The starting design is an antibody Fv set against an SH3 domain-containing protein from Streptomyces. Every structure and binding outcome here comes from prediction, and none is measured.

Target: MENRLRRRLGGLAVAGVLLAGAGAMQAPASAAGLSYVWQNDANGWVAIYSAPNTGTTPHHWSKSGTKFAMNCWLDNQGQRWFWGQIYDTGSWKYVRASQVRDQISVRAC

Starting design: VH: QVQLVQSGAEVKKPGASVKVSCKASGYTLTNQIIHWVRQAPGQGLEWMGYINLAYGITKYAQNFQDRVTMTRDTSISTAYMELSRLRSDDTAVYYCARYDPSDDIDGFAYWGQGTTVTVSS VL: DIVMSQSPSSLSASVGDRVTITCKSSQSLLDSVIGENALAWYQQKPGKSPKLLIYWASNRASGVPDRFSGSGSGTDFTLTISSLQPEDFATYYCQQVYIEMTFGQGTKLEIK

Co-folded model of the target and the binder:
């Protein structure tokens, strides 16, 4: 429950930023320094998860180059994951660390 | 708005195959996962599997693995489910379904109208 | 692989009644990392596609009346309708969305 509440609050901040209303963020320049998801090449696709477990069904797939605002990391079953905002949907989801480029230092979840 | 529109009803003989289509419309089509669910008359819902539209990656329920094939055509945002070697107990309504792409909803928010497949001699 | 069992298979009730429907999974649906249960509830009326009521065990989907609530964790889950309305007579399904997907066999709610 605690992690869901934090993600929900993060989702609200994400929505405000993306819509450029109160957040004033929708401009490509403000997204330019973000990390991004990547698989193979620019035409690749990355599975986006609601839980940090590849055994679960992905929520959706994001195209290589989709911006990703990293928030925190965790390890599960020998895999490193990042939780953050994926910019094609604006939702807060998990992505495997091996599929995130231009990573930044983030806190443990 | 998101819509899933399925192909029309089909009548088949045992041993034949059926291919049901599901056309997705809306903003973010190519990153979606389309699930297939069937419902025999008077029975409950049965998940058959999914296909991601982006790569065509599939996962099939164990009961259908040897008879089901899911494909897609990204140019027309359409997913297909083909069930082969039909039997009379494959008579059912076949649905496509997907999640809402907004955050935190893991459940089928969108359903096709259903395609009735009747398998009879 | 995860089996979902609903009870009762059917029940009769009157408008205004409080109704509970239970759903039991063969494996825990609680993801220990995110602290949430991967369970959804659906309503289906004859001739119609199912409608999502509850996701993540207890969250109402958009447009679902307050009289519907979900509860439970792990392997035991409950859908409650606090004051039954005429439009609530339908079949209800639980669904696990954790590993693959499995539906309960359904609970038919009929007017007495």
């Amino acid at each position: 429950m605690e992690n869901r509440l934090r993600r929900r609050l993060g989702g609200l901040a994400v929505a405000g930023v993306l819509l450029a209303g109160a957040g004033a963020m929708q401009a490509p320049a403000s997204a330019a320094g973000l990390s991004y998801v990547w698989q193979n090449d620019a035409n690749g696709w990355v599975a986006i998860y609601s839980a940090p477990n590849t055994g679960t069904t992905p929520h959706h797939w994001s195209k290589s180059g989709t911006k990703f605002a990293m928030n925190c990391w965790l390890d599960n079953q020998g895999q490193r994951w990042f939780w953050g905002q994926i910019y094609d949907t604006g939702s807060w989801k998990y992505v495997r660390a091996s599929q995130v480029r231009d990573q930044i230092s983030v806190r443990a979840c | 708005q998101v819509q899933l529109v399925q192909s029309g009803a089909e009548v088949k003989k045992p041993g034949a195959s059926v291919k049901v289509s599901c056309k997705a419309s809306g903003y973010t089509l190519t990153n979606q996962i389309i699930h297939w669910v069937r419902q025999a008359p008077g029975q409950g819902l049965e998940w058959m599997g999914y296909i991601n539209l982006a790569y065509g990656i599939t996962k099939y329920a164990q009961n259908f693995q040897d008879r089901v094939t899911m494909t897609r055509d990204t140019s027309i945002s359409t997913a297909y489910m083909e069930l082969s070697r039909l039997r009379s107990d494959d008579t059912a309504v076949y649905y496509c379904a997907r999640y809402d792409p907004s955050d935190d909803i893991d459940g089928f928010a969108y359903w096709g109208q259903g395609t009735t497949v009747t398998v009879s001699s | 692989d995860i089996v979902m069992s609903q009870s009762p298979s059917s029940l009769s009730a009157s408008v205004g009644d409080r109704v509970t429907i239970t759903c039991k999974s063969s494996q825990s649906l609680l993801d220990s990392v995110i602290g949430e249960n991967a369970l959804a509830w659906y309503q289906q009326k004859p001739g119609k596609s199912p409608k999502l009521l509850i996701y993540w065990a207890s969250n109402r989907a958009s447009g679902v009346p307050d009289r519907f609530s979900g509860s439970g964790s792990g392997t035991d889950f409950t859908l409650t309708i606090s004051s039954l309305q005429p439009e609530d007579f339908a079949t209800y399904y639980c669904q696990q969305v954790y590993i693959e997907m499995t539906f309960g066999q359904g609970t038919k709610l009929e007017i007495k």

HC and LC mark the binder's heavy and light chains, and residues are numbered sequentially along each chain. The first two HC binding loops gather around target Trp45 and the stretch from Thr57 to Trp61. The third reaches target Arg4, Ser50, His59 and Ser91. The first LC loop lies against target Ala51, Pro52, Leu74 and Tyr94 and forms a salt bridge with Arg4.

## Round 1: HC N31D

HC Asn31 rests on target Trp45, pairs backbone to backbone with Trp61 and hydrogen-bonds to Asp88. Edited by N31D, the binder is predicted to bind less strongly. No reliable pose emerges, but a plausible cause is that aspartate replaces a hydrogen-bond donor with a negative charge beside target Asp88. The starting design remains the running best.

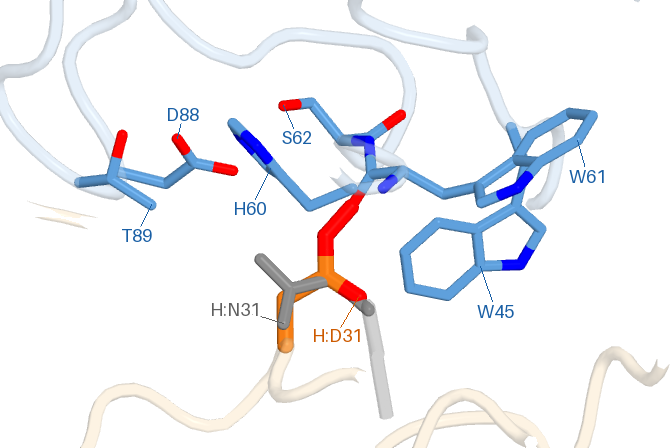
HC N31D near target Trp45, Trp61 and Asp88, with the old side chain gray, the new one orange and target residues blue. Here and below, any dashes link polar atoms that lie close in one sampled model; some don't hold up in repeat predictions, and the text doesn't count them.

## Round 2: HC Y99F

Y99F removes the hydroxyl from HC Tyr99, which leans on target His59. Predicted affinity shows no real departure from the running best, so the edit is not kept. Phenylalanine still meets His59, suggesting that the ring is what this contact needs. HC Asp104 gains a salt bridge to target Lys93 without evident benefit.

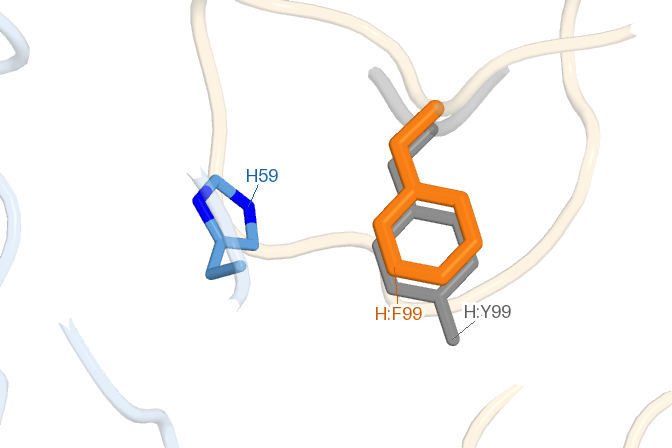
HC Y99F beside target His59.

## Round 3: HC I33N and Y55S

HC Ile33 touches target Pro58, His60 and Trp61. HC Tyr55 covers target Gly44, Trp45 and Trp61 and hydrogen-bonds to the Trp45 backbone. When I33N and Y55S are introduced, modelled binding improves, and both enter the running best.

HC Asn33 trades nonpolar contact for a hydrogen bond to the target Pro58 backbone, while HC Ser55 retains only Trp45. HC Leu29 reaches target Thr89, and HC Asn31 leaves Trp45. The new bond and reduced bulk may both help, but this round cannot separate them.

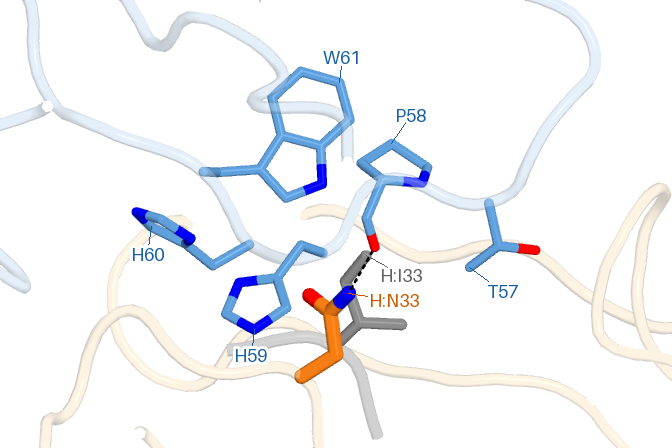
HC I33N along target Thr57 to Trp61.

## Round 4: HC N33V

N33V removes the amide linking HC Asn33 to the target Pro58 backbone. Once it is made, the binder is expected to grip more loosely than the running best, so asparagine stays. Valine touches target Trp61, and new contacts join HC Asp100 to target His59 and LC Met101 to target Thr57. These apparently cannot make up for the lost hydrogen bond.

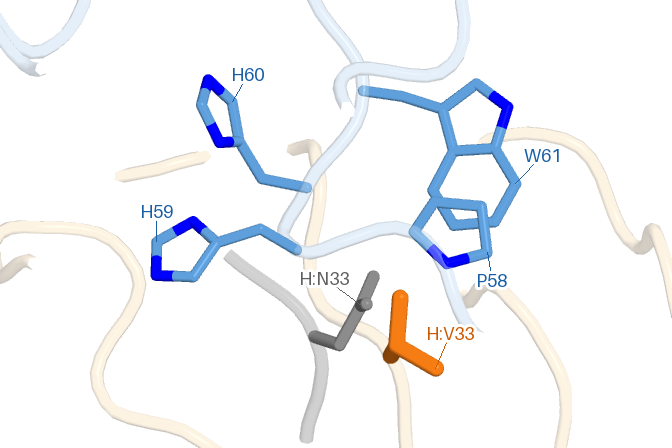
HC N33V near target Pro58 and Trp61.

## Round 5: HC N33F

N33F puts an aromatic ring in place of HC Asn33 and its bond to target Pro58. For binding, the edit is computed to be detrimental, and it is dropped. The ring spreads across target Thr57 to Trp61, but HC Asn31 loses its bond to target Asp88 and HC Tyr99 leaves target His59. Like valine, phenylalanine has no side-chain donor, and its bulk probably disturbs its neighbours too.

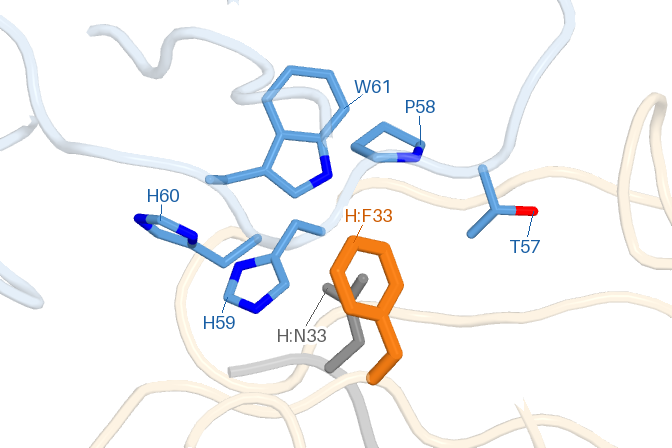
HC N33F along target Thr57 to Trp61.

## Round 6: HC P101A and LC E36N

HC Pro101 has no consistent target contact, while LC Glu36 touches target Arg4 and hydrogen-bonds to the Met1 backbone. With P101A and E36N, the binder is predicted to bind about as strongly, and neither edit is carried forward.

HC Ala101 grazes target His59 and Thr89, and LC Asn36 has no lasting partner. The pose shifts, bringing HC Asp106 into a salt bridge with target Lys93 while LC contacts with target Ala51 and Pro52 lapse. Gains and losses may cancel.

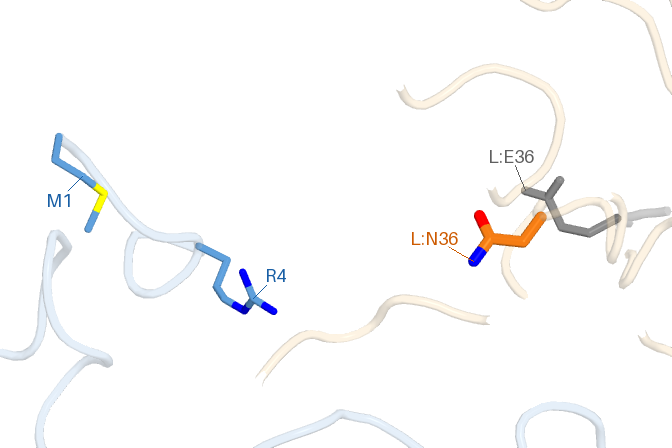
LC E36N near target Met1 and Arg4.

## Round 7: HC N31K

N31K replaces HC Asn31, which now touches target His60 and still bonds to Trp61 and Asp88. Computed affinity declines from the running best, which stands. Lysine keeps the backbone pairing and lies against target His60 and Asp88, but the hydrogen bond to Asp88 is gone and no salt bridge replaces it. With both charges faring worse here, the neutral amide's geometry seems to matter.

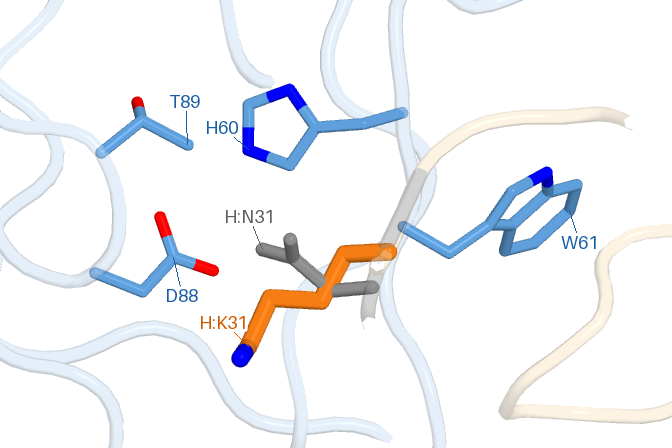
HC N31K among target His60, Trp61, Asp88 and Thr89.

## Round 8: HC L29I and Y50V

HC Leu29 touches target Thr89, and HC Tyr50 rests on target Thr57 while hydrogen-bonding to Trp61. When L29I and Y50V go into the running best, predicted binding weakens, so both are discarded.

HC Ile29 has no stable contact, and HC Val50 only skims Thr57. The LC also loses contacts with target Ala51, Pro52 and Tyr94, although new HC polar contacts appear. Valine is probably too short to stand in for tyrosine, but either edit could be responsible.

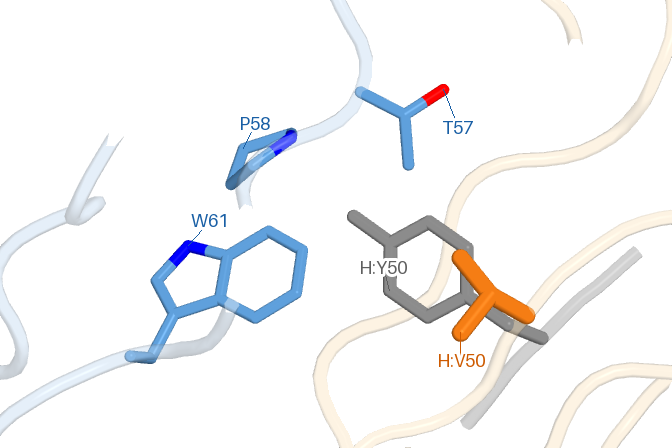
HC Y50V near target Thr57, Pro58 and Trp61.

## Round 9: HC Y50R and S102G

Y50R replaces HC Tyr50, the partner of target Thr57 and Trp61, and S102G trims HC Ser102, which just brushes target His59. Once both are made, the binder is expected to grip far more loosely, and neither is kept. The pose is too uncertain to supply contacts. A poorly accommodated charge or a more flexible loop could contribute.

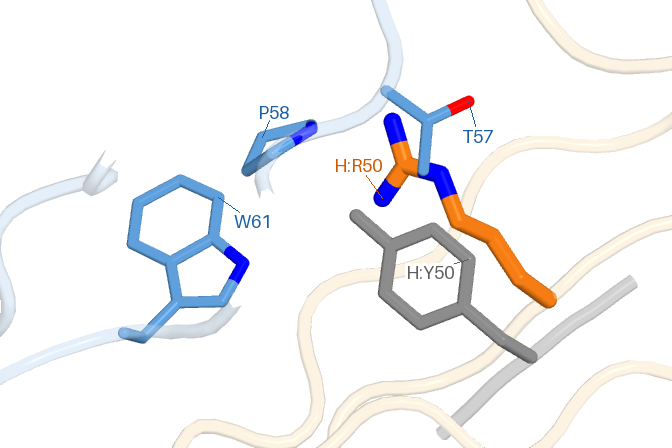
HC Y50R near target Thr57, Pro58 and Trp61.

## Round 10: HC S55Y

S55Y restores the original tyrosine where HC Ser55 touches target Trp45. As far as modelled binding goes, the edit is detrimental, and serine stays. Tyrosine again covers target Gly44, Trp45 and Trp61, without its earlier backbone hydrogen bond, and HC Leu29 leaves target Thr89. This reversal isolates a benefit from Y55S when HC Asn33 is present. A small residue may let the loops settle better around the tryptophans.

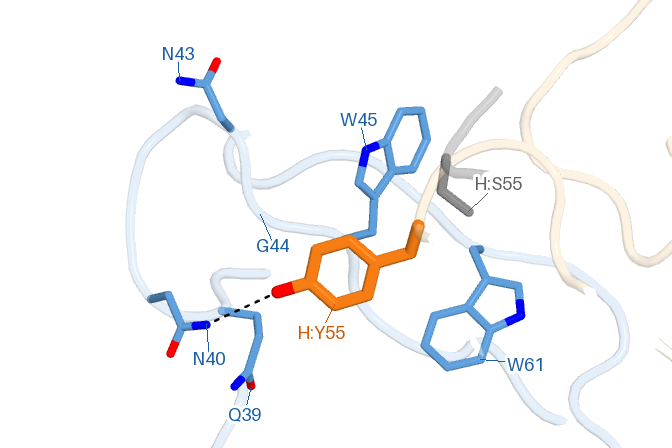
HC S55Y beside target Gly44, Trp45 and Trp61.

## Round 11: LC I34S

LC Ile34 sits against target Ala51 and Tyr94. Edited by I34S, the binder is predicted to bind more strongly and becomes the running best.

The pose shifts, and LC Ser34 meets target Trp83. Hydrogen bonds form from LC Asp31 to target Tyr94 and from HC Lys59 to the target Gly55 backbone, and HC Asp106 forms a salt bridge with target Lys93. Contacts with target Pro52, Leu74 and Thr89 are given up. The smaller, polar side chain likely permits a better seating of both chains.

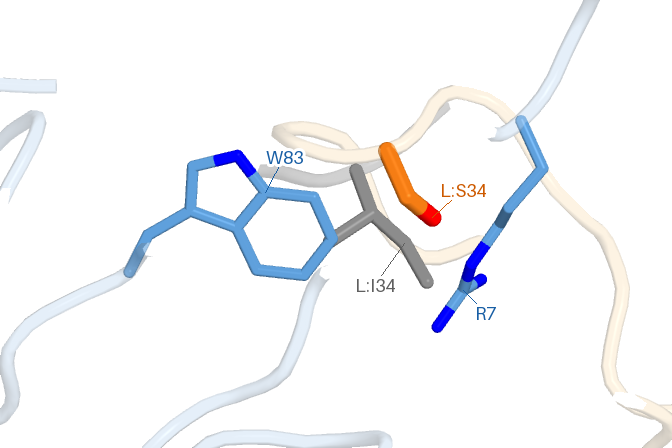
LC I34S near target Arg7 and Trp83, with the old binder laid onto the new pose.

## Round 12: LC E100D

E100D shortens LC Glu100, which makes no persistent target contact. Predicted affinity is about level with the running best, so glutamate stays. Aspartate is likewise unengaged, though HC Asp104 picks up target Arg4. Keeping the same charge at an uninvolved position presumably changes little.

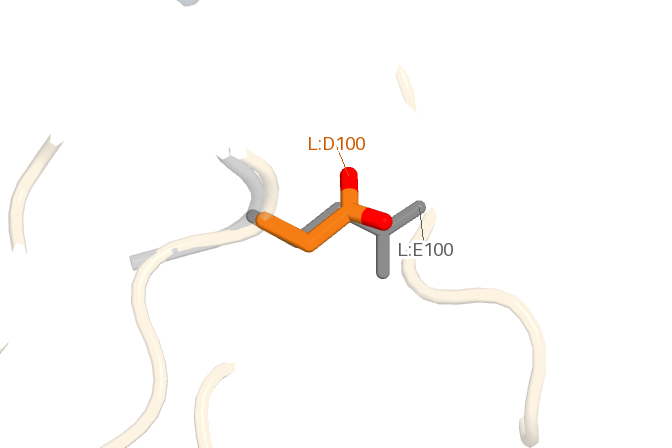
LC E100D, with no target residue close enough to draw.

## Round 13: HC N52S

HC Asn52 lies against target Trp61. When N52S is introduced, computed binding improves greatly, and the edit joins the running best. Serine keeps the contact and adds a hydrogen bond to Trp61, while HC Ala54 and Ser55 also close onto that residue. The shorter side chain seems to let the loop wrap the tryptophan more snugly.

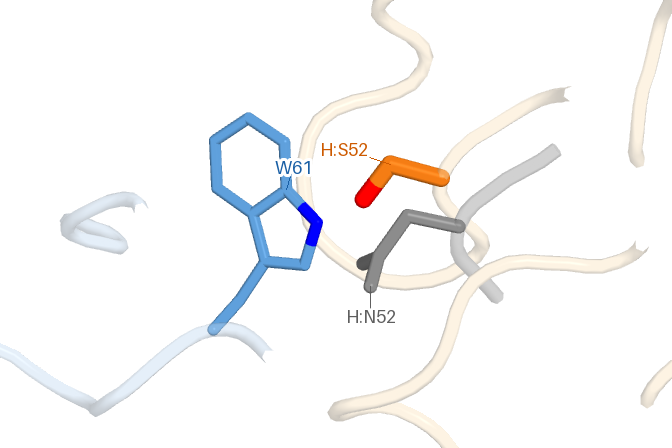
HC N52S beside target Trp61.

## Round 14: HC Q32N

HC Gln32 makes only glancing contact with target His59 and His60. Once Q32N is made, the binder is expected to hold the target more loosely than the running best, so glutamine stays. Asparagine grazes the same histidines, and the contacts do not explain the decline.

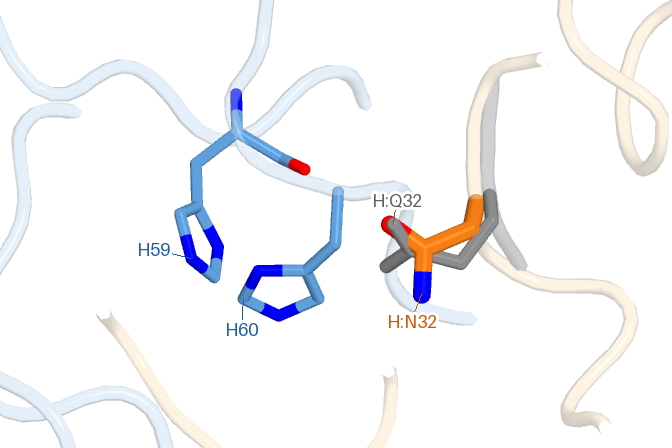
HC Q32N near target His59 and His60.

## The overall best

The best design comes from round 13 and carries HC I33N, N52S and Y55S with LC I34S. It is predicted to bind far better than the start, through a confidently modelled interface.

Final design: VH: QVQLVQSGAEVKKPGASVKVSCKASGYTLTNQNIHWVRQAPGQGLEWMGYISLASGITKYAQNFQDRVTMTRDTSISTAYMELSRLRSDDTAVYYCARYDPSDDIDGFAYWGQGTTVTVSS VL: DIVMSQSPSSLSASVGDRVTITCKSSQSLLDSVSGENALAWYQQKPGKSPKLLIYWASNRASGVPDRFSGSGSGTDFTLTISSLQPEDFATYYCQQVYIEMTFGQGTKLEIK

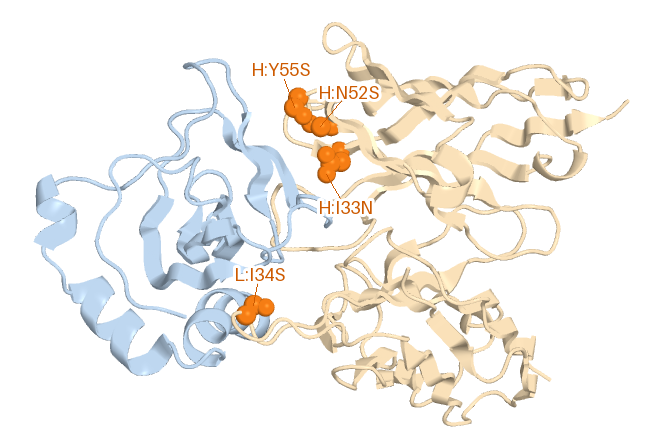
The final complex, with the target pale blue, the binder pale orange and side chains that differ from the start as orange spheres.

## What this target wants

The predictions favor a binder that fits closely around target Trp61 and hydrogen-bonds to the nearby backbone. Neutral amides suit HC 31 and 33: Asn31 pairs with the target Trp61 backbone, and Asn33 bonds to target Pro58 and Trp61. Small serines suit HC 52 and 55, joining HC Ala54 and Ile57 around that tryptophan. Aromatic rings are retained at HC 50, over target Thr57 and Pro58, and at HC 99, where tyrosine and phenylalanine serve about equally against target His59.

At LC 34 the predictions prefer serine, in a pose where LC Asp31, Val33 and Ser34 together engage target Trp83 and Tyr94. LC Tyr98 adds a hydrogen bond to target Asn53, and HC Asp104 supplies an acid for target Lys93.

They disfavor charge at HC 31, hydrophobic replacements for HC Asn33, shortening HC Gln32, and the larger original residues at HC 52, HC 55 and LC 34. Replacing HC Tyr50 also looks risky, though it is tested only alongside other edits. At this site, a small side chain or a well-placed hydrogen bond is often predicted to do more than a large side chain touching more of the target.